# Fitting a minibinder to an acidic sheet

How can a binder cover exposed hydrophobic side chains while satisfying the carboxylates around them? That is the problem posed by this site on a bacterial ubiquitin-like domain-containing protein, where strands and loops mix nonpolar and acidic residues.

Target sequence: MENDNGKEKADKDDNKIELEFVTTGGDLTDTFPENQPLHALKRQVMQRLGLDPSQADQFTVLRDGVELDESKKLSELGLTAGTVLFIERREVVKV

Starting binder, a helical protein of 84 residues: QAGLSPAERRKRLAIDAFRLYQALLEAEGDEEALEEVFRQFRRNGVDVAEALAEGRRFYKSPARRARVAEYERAYRRFLEKEAQ

Predicted starting complex, target first:
């Protein structure tokens, strides 16, 4: 039954990548864990920039103008340090 | 410093392209509003033609690329009107 989670053996640290998020609510540059799914990071970034994370499904994340598959982990998306990701509303509903 | 590195210039241009696209999308359907967006961005120091060209390179989905192409045409018409 014991927890070996959070163990003192940090063999491989540093599974983080520096990214810049540019959004309609502001910009945020930080390092992020590569093993987290993008949709969770999208919500975290939105919350940190004062956007409502419960509306996250109305927004998409773009790299080089291409919508990313948000179910994937950052490590699965082929990102490099310093990549800029954009968060924008999926389809603009107008009048 | 003597200005932005090439990588910083590309990043700044991508951000300008994003912001310009969002502003034009908000003005969609209203030619006068589109022209005002062009004037506002130029007034703020953005090279609109360069930003639109970056948007054409940046956006990959067919729908967004088609929209950028429409905005490029609108800007060309705007410039032609100013040259008269």
């Amino acid at each position: 039954m014991e927890n070996d989670n959070g163990k003192e053996k940090a063999d491989k640290d540093d599974n983080k990548i520096e990214l810049e998020f540019v959004t309609t609510g502001g910009d945020l540059t930080d390092t992020f864990p590569e093993n987290q799914p993008l949709h969770a990071l999208k919500r975290q970034v939105m919350q940190r920039l004062g956007l409502d994370p419960s509306q996250a499904d109305q927004f998409t994340v773009l790299r080089d103008g291409v919508e990313l598959d948000e179910s994937k982990k950052l490590s699965e998306l082929g990102l490099t340090a310093g990549t800029v990701l954009f968060i924008e509303r999926r389809e603009v509903v107008k009048v | 410093q003597a200005g932005l590195s090439p990588a910083e210039r590309r990043k700044r241009l991508a951000i300008d392209a994003f912001r310009l696209y969002q502003a034009l999308l908000e003005a969609e359907g209203d030619e006068e509003a589109l022209e005002e967006v062009f004037r506002q961005f130029r007034r703020n120091g953005v090279d609109v033609a360069e930003a639109l060209a970056e948007g054409r390179r940046f956006y990959k989905s067919p729908a967004r690329r088609a929209r950028v192409a429409e905005y490029e045409r609108a800007y060309r018409r705007f410039l032609e009107k100013e040259a008269q």

All structures and binding effects here are computed rather than measured, so they may be mistaken. Each candidate is made from the best design so far and compared with it.

## F18N

What happens when asparagine replaces F18 in the binder's first helix?

Result: The change is predicted to impair binding. F18 rests against target V22, T23, F86 and E88, whereas the N18 candidate has no reliable modelled placement. A small amide is probably a poor cover for this largely nonpolar patch. F18 stays.

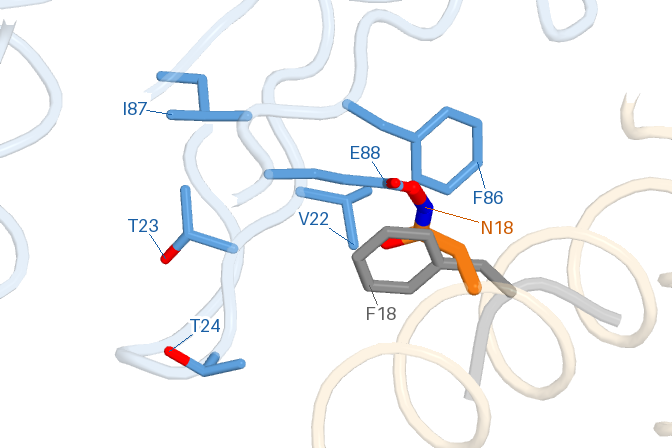
F18N, with the old side chain gray, the new one orange, and target residues including V22, F86 and E88 blue. Here and below, any dashes link polar atoms that lie close in one sampled model; the description keeps to bonds found in a majority of the models.

## A14T/L25E

How does the first helix take threonine at 14 together with glutamate at 25?

Result: The pair is predicted to impair binding severely and is dropped. Binder A14 only grazes target F86, and L25 has no lasting contact, yet the candidate cannot be placed confidently. Crowding or charge repulsion is possible, but the contacts do not identify a cause.

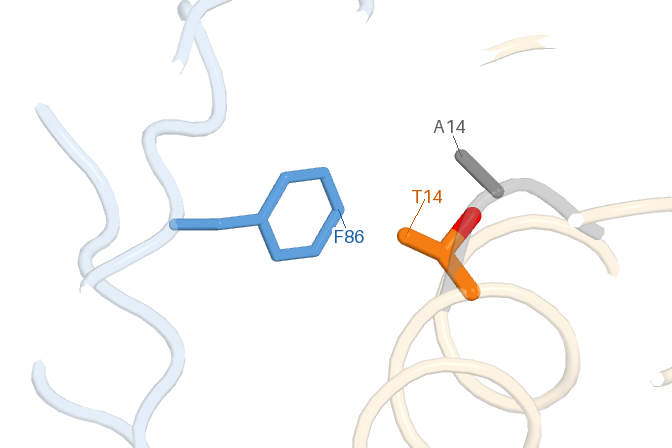
A14T beside target F86.

## R19Y

What follows from exchanging the first helix's R19 for tyrosine?

Result: Tyrosine is predicted to improve binding. Arginine forms a salt bridge with target D27. Y19 instead lies against target V22 and D27 and hydrogen-bonds to D27 and the T23 backbone, so its ring and hydroxyl seem to suit this mixed surface. Binder R64 also gains a salt bridge with target E91. R19Y is carried forward.

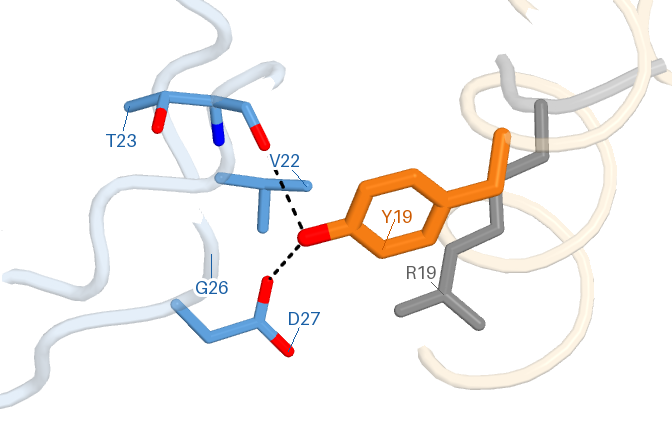
R19Y with target V22, T23, G26 and D27.

## Q22L

What does leucine do in place of Q22, further along the same helix?

Result: It is predicted to impair binding greatly. Binder Q22 touches target T24 and hydrogen-bonds to E88; with leucine, no dependable arrangement emerges. Leucine's side chain cannot donate that bond, which may explain the loss. Q22 stays.

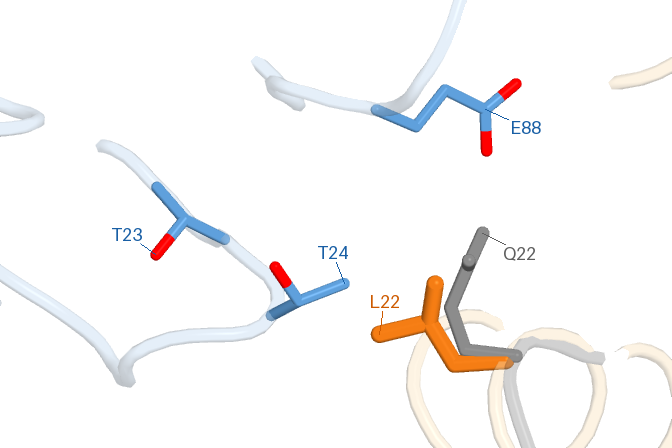
Q22L laid onto the earlier design's pose, near target T23, T24 and E88.

## Y21R

How does arginine compare with tyrosine at position 21 of the first helix?

Result: Binding is predicted to improve. Y21 merely brushes target E88, while R21 forms a salt bridge with it. A long, positive side chain plausibly suits this acidic edge, even though binder Y59 loses contact with target L62. Y21R is kept.

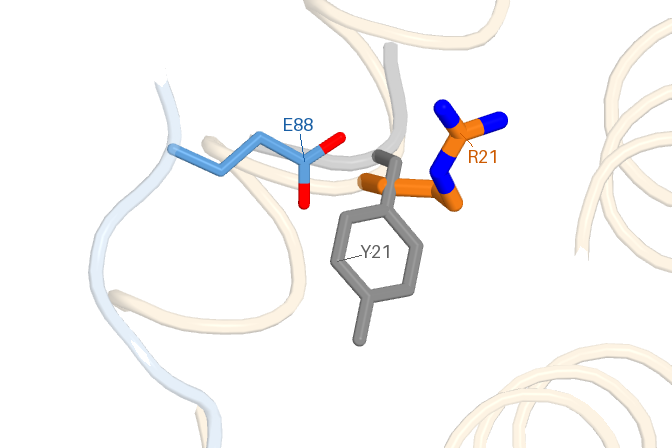
Y21R beside target E88.

## Y19R/Y59R

What if arginines replace both helical Y19 and loop residue Y59 in the binder?

Result: Together they are predicted to impair binding sharply, and neither is kept. R19 regains its salt bridge with target D27 but gives up V22 and the T23 backbone. Binder position 59 loses its hydrogen bond and packing with target E88. Binder F58 leaves target F86 as binder A14 meets it. The earlier R19Y comparison suggests position 19 contributes, but the share of each change is unknown.

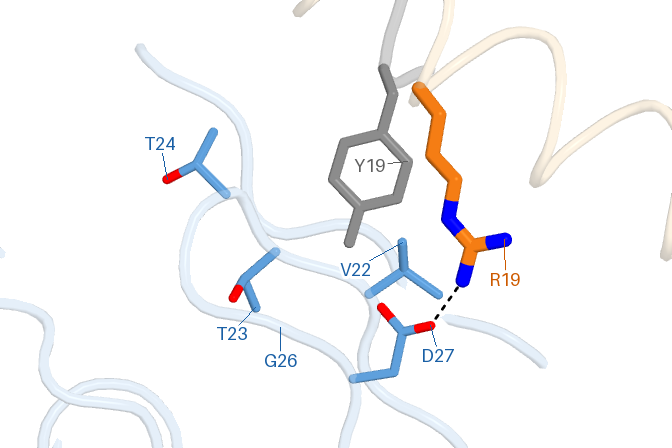
Y19R with target V22, T23 and D27.

## F18Y/Q22L

How does the binder fare with tyrosine at 18 and leucine at 22?

Result: This combination is predicted to impair binding heavily and is discarded. Beforehand, F18 covers target V22, T23, F86 and E88, and Q22 meets target T24; afterwards the binder's position is uncertain. Q22L alone already carries a large penalty, so the added hydroxyl cannot be judged separately.

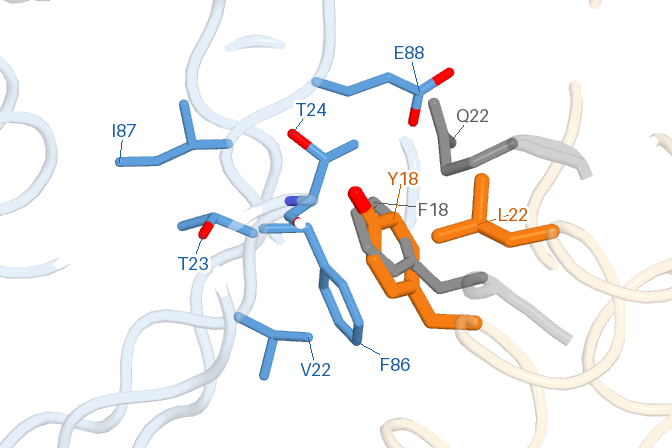
F18Y/Q22L with target V22, T24, F86 and E88.

## K11Y

What is the effect of tyrosine replacing K11, early in the first helix?

Result: The swap is predicted to impair binding. Both side chains contact target V84, but lysine's salt bridge with target E20 becomes a hydrogen bond plus packing. Charge pairing appears to be worth more here than an aromatic ring. K11 stays.

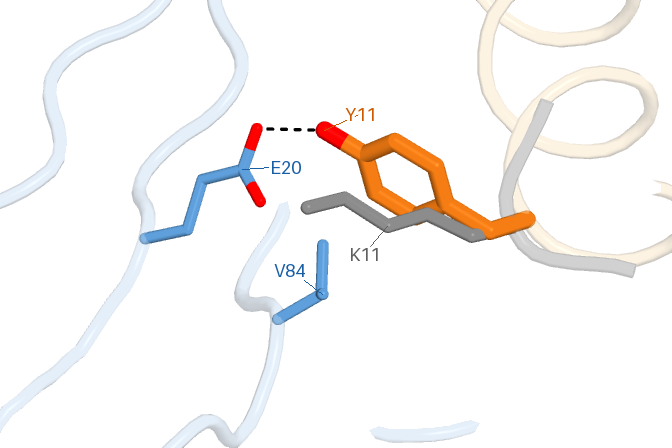
K11Y with target E20 and V84.

## Y19H/A63L

What comes of histidine at 19 combined with leucine at 63, in the binder's fourth helix?

Result: These changes are predicted to improve binding, and both are carried forward. H19 keeps the contact with target V22 and the hydrogen bond to D27, though not the bond to the T23 backbone. L63 leans on target E91, which alanine hardly reaches, and binder F18 gains target I87. Added packing may help, but neither change is tested alone.

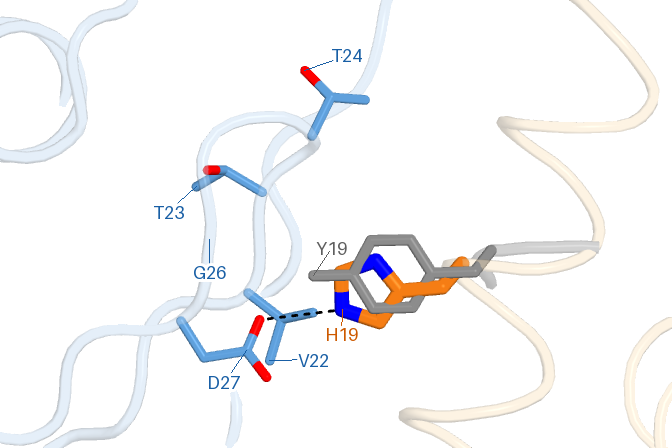
Y19H with target V22, T23 and D27.

## H19R/L34M

How do arginine at 19 and methionine at 34, in the second helix, affect the design?

Result: They are predicted to impair binding substantially, so both are dropped. R19 trades histidine's contact with target V22 and hydrogen bond to D27 for a D27 salt bridge. Binder Y59 gains target L62, while position 34 has no persistent contact in either form. Position 19 is the likelier cause, although an internal effect of methionine remains possible.

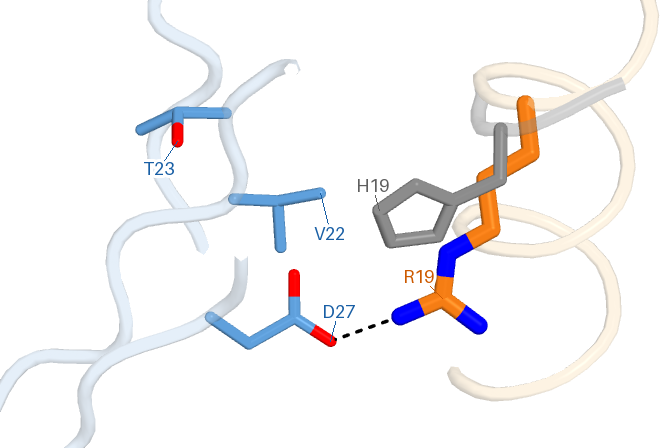
H19R with target V22, T23 and D27.

## H19A

What happens with alanine at binder position 19?

Result: Alanine is predicted to impair binding strongly. The packing on target V22 and the hydrogen bond to D27 both disappear, presumably because a methyl group is too short and has no polar atoms. H19 stays.

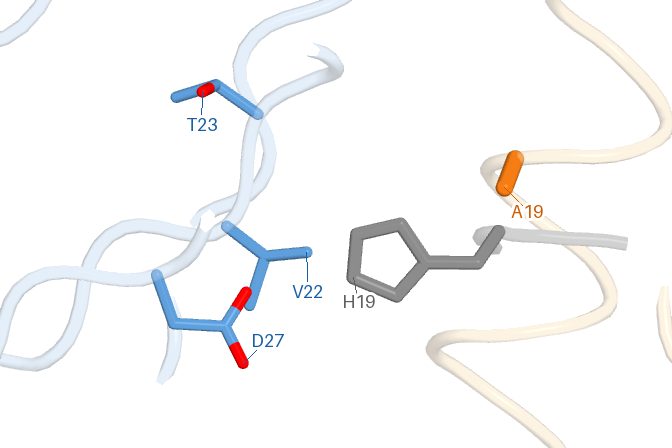
H19A with target V22, T23 and D27.

## E28K/A51V

What do lysine at loop position 28 and valine at 51, in the binder's third helix, do together?

Result: The pair is predicted to improve binding and is kept. Neither position contacts the target steadily, before or after. Elsewhere, binder I15, F18 and R21 pick up contacts with target F86, T24 and E88 respectively, while binder Q22 and Y59 lose hydrogen bonds to E88. These shifts give no clear explanation. A more positive binder may suit the acidic target, or valine may adjust helix packing.

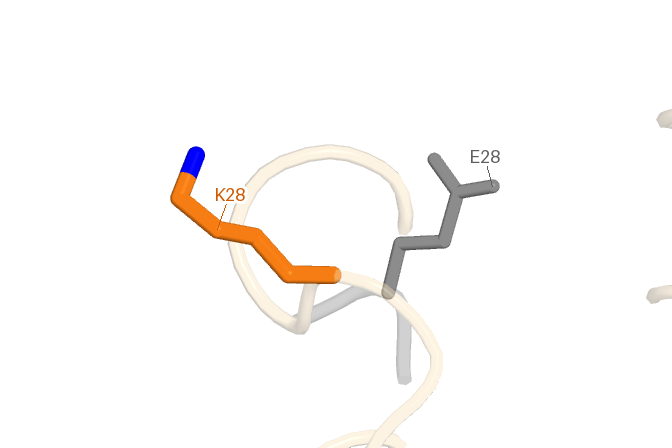
E28K, with the old binder laid onto the new pose and no target residue near enough to draw.

## F58W

How does tryptophan compare with F58 in the third helix?

Result: Tryptophan is predicted to impair binding. It retains phenylalanine's contacts with target D64, G65 and F86 and adds L62, while binder Y59 recovers its hydrogen bond to target E88. The contacts do not explain the outcome, a reminder that touching more need not mean fitting better. F58 stays.

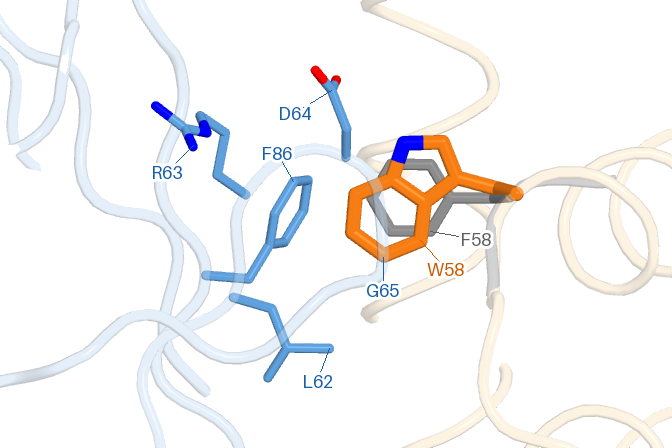
F58W with target L62, D64, G65 and F86.

## I15V/F18Q

What follows when the first helix takes valine at 15 and glutamine at 18?

Result: The two changes are predicted to impair binding severely and are set aside. Binder I15 and F18 share target V22 and F86, with F18 also reaching T23, T24, I87 and E88. The candidate finds no convincing placement, perhaps because this hydrophobic cover becomes smaller and more polar.

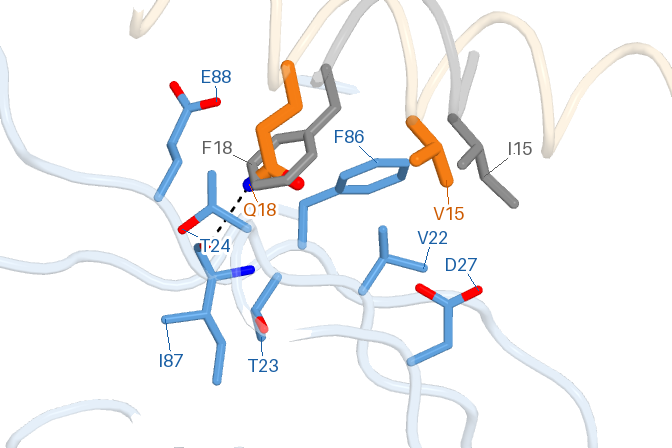
I15V/F18Q with target V22, F86, I87 and E88.

## F18A/R21Y

How does the binder respond to alanine at 18 with tyrosine at 21?

Result: This pairing is predicted to impair binding greatly and is not kept. Of phenylalanine's broad footprint, A18 retains only target F86. Y21 offers a hydrogen bond to target E91 in place of salt bridges with E88 and E91, and binder L25 loses E91. Gains by binder H19 on target V22 and binder Y59 on target E88 apparently cannot compensate.

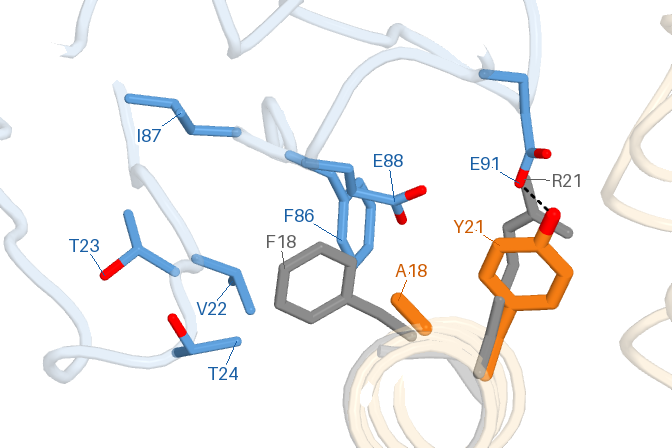
F18A/R21Y with target V22, F86, E88 and E91.

## F18L/Y59R

What is the effect of leucine at binder position 18 alongside arginine at 59?

Result: Jointly they are predicted to impair binding sharply, and both are dropped. L18 holds target V22, T23, F86 and E88 but loses T24 and I87. Position 59 exchanges packing on target L62 for a salt bridge with E88. Despite some new contacts elsewhere, binder K11, I15 and F58 lose target V84, F86 and D64 respectively. Looser packing may outweigh the new charge pair.

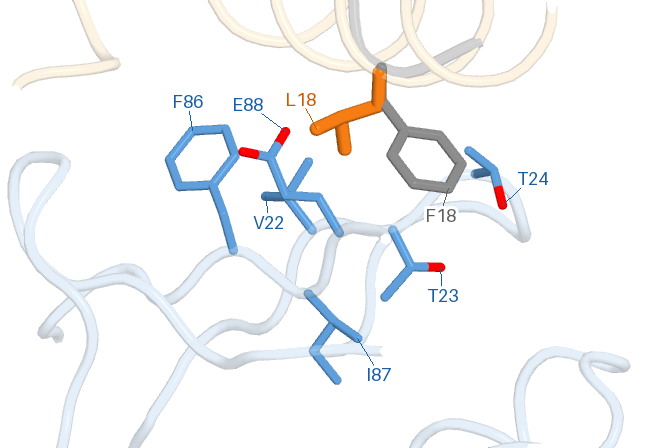
F18L, with the old binder laid onto the new pose, near target V22, T24, F86 and I87.

## What this target wants from a binder

The best design overall carries R19H/Y21R/E28K/A51V/A63L. Together these changes are predicted to improve binding greatly over the start, and the interface is modelled with confidence.

Final sequence: QAGLSPAERRKRLAIDAFHLRQALLEAKGDEEALEEVFRQFRRNGVDVAEVLAEGRRFYKSPLRRARVAEYERAYRRFLEKEAQ

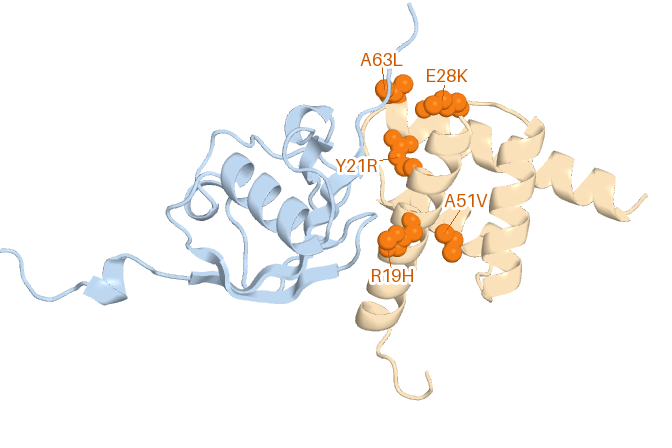
The final complex, with the target pale blue, the binder pale orange and side chains that differ from the start as orange spheres.

The predictions favor a hydrophobic centre, with binder F18 and I15 over target V22 and F86, and binder F58 beside target F86, D64 and G65. Around it they favor positive side chains: binder K11 pairs with target E20, R21 with target E88 and E91, R64 with target E67 and E88, and R67 with target E91.

Charge is not preferred everywhere. At binder position 19, a ring that can hydrogen-bond, histidine or tyrosine, fares best, although H19 is not among the final model's steady contacts. Position 22 favors glutamine, which finally lies against target T24 and E88 and hydrogen-bonds to the R89 backbone. Binder K28, V51 and L63 are supported only as members of pairs.

The predictions argue against asparagine at 18, arginine or alanine at 19, leucine at 22, tyrosine at 11 or 21, and tryptophan at 58. Every candidate that replaces F18 fares worse, though most carry a second change, so keeping that phenylalanine is the best-supported choice.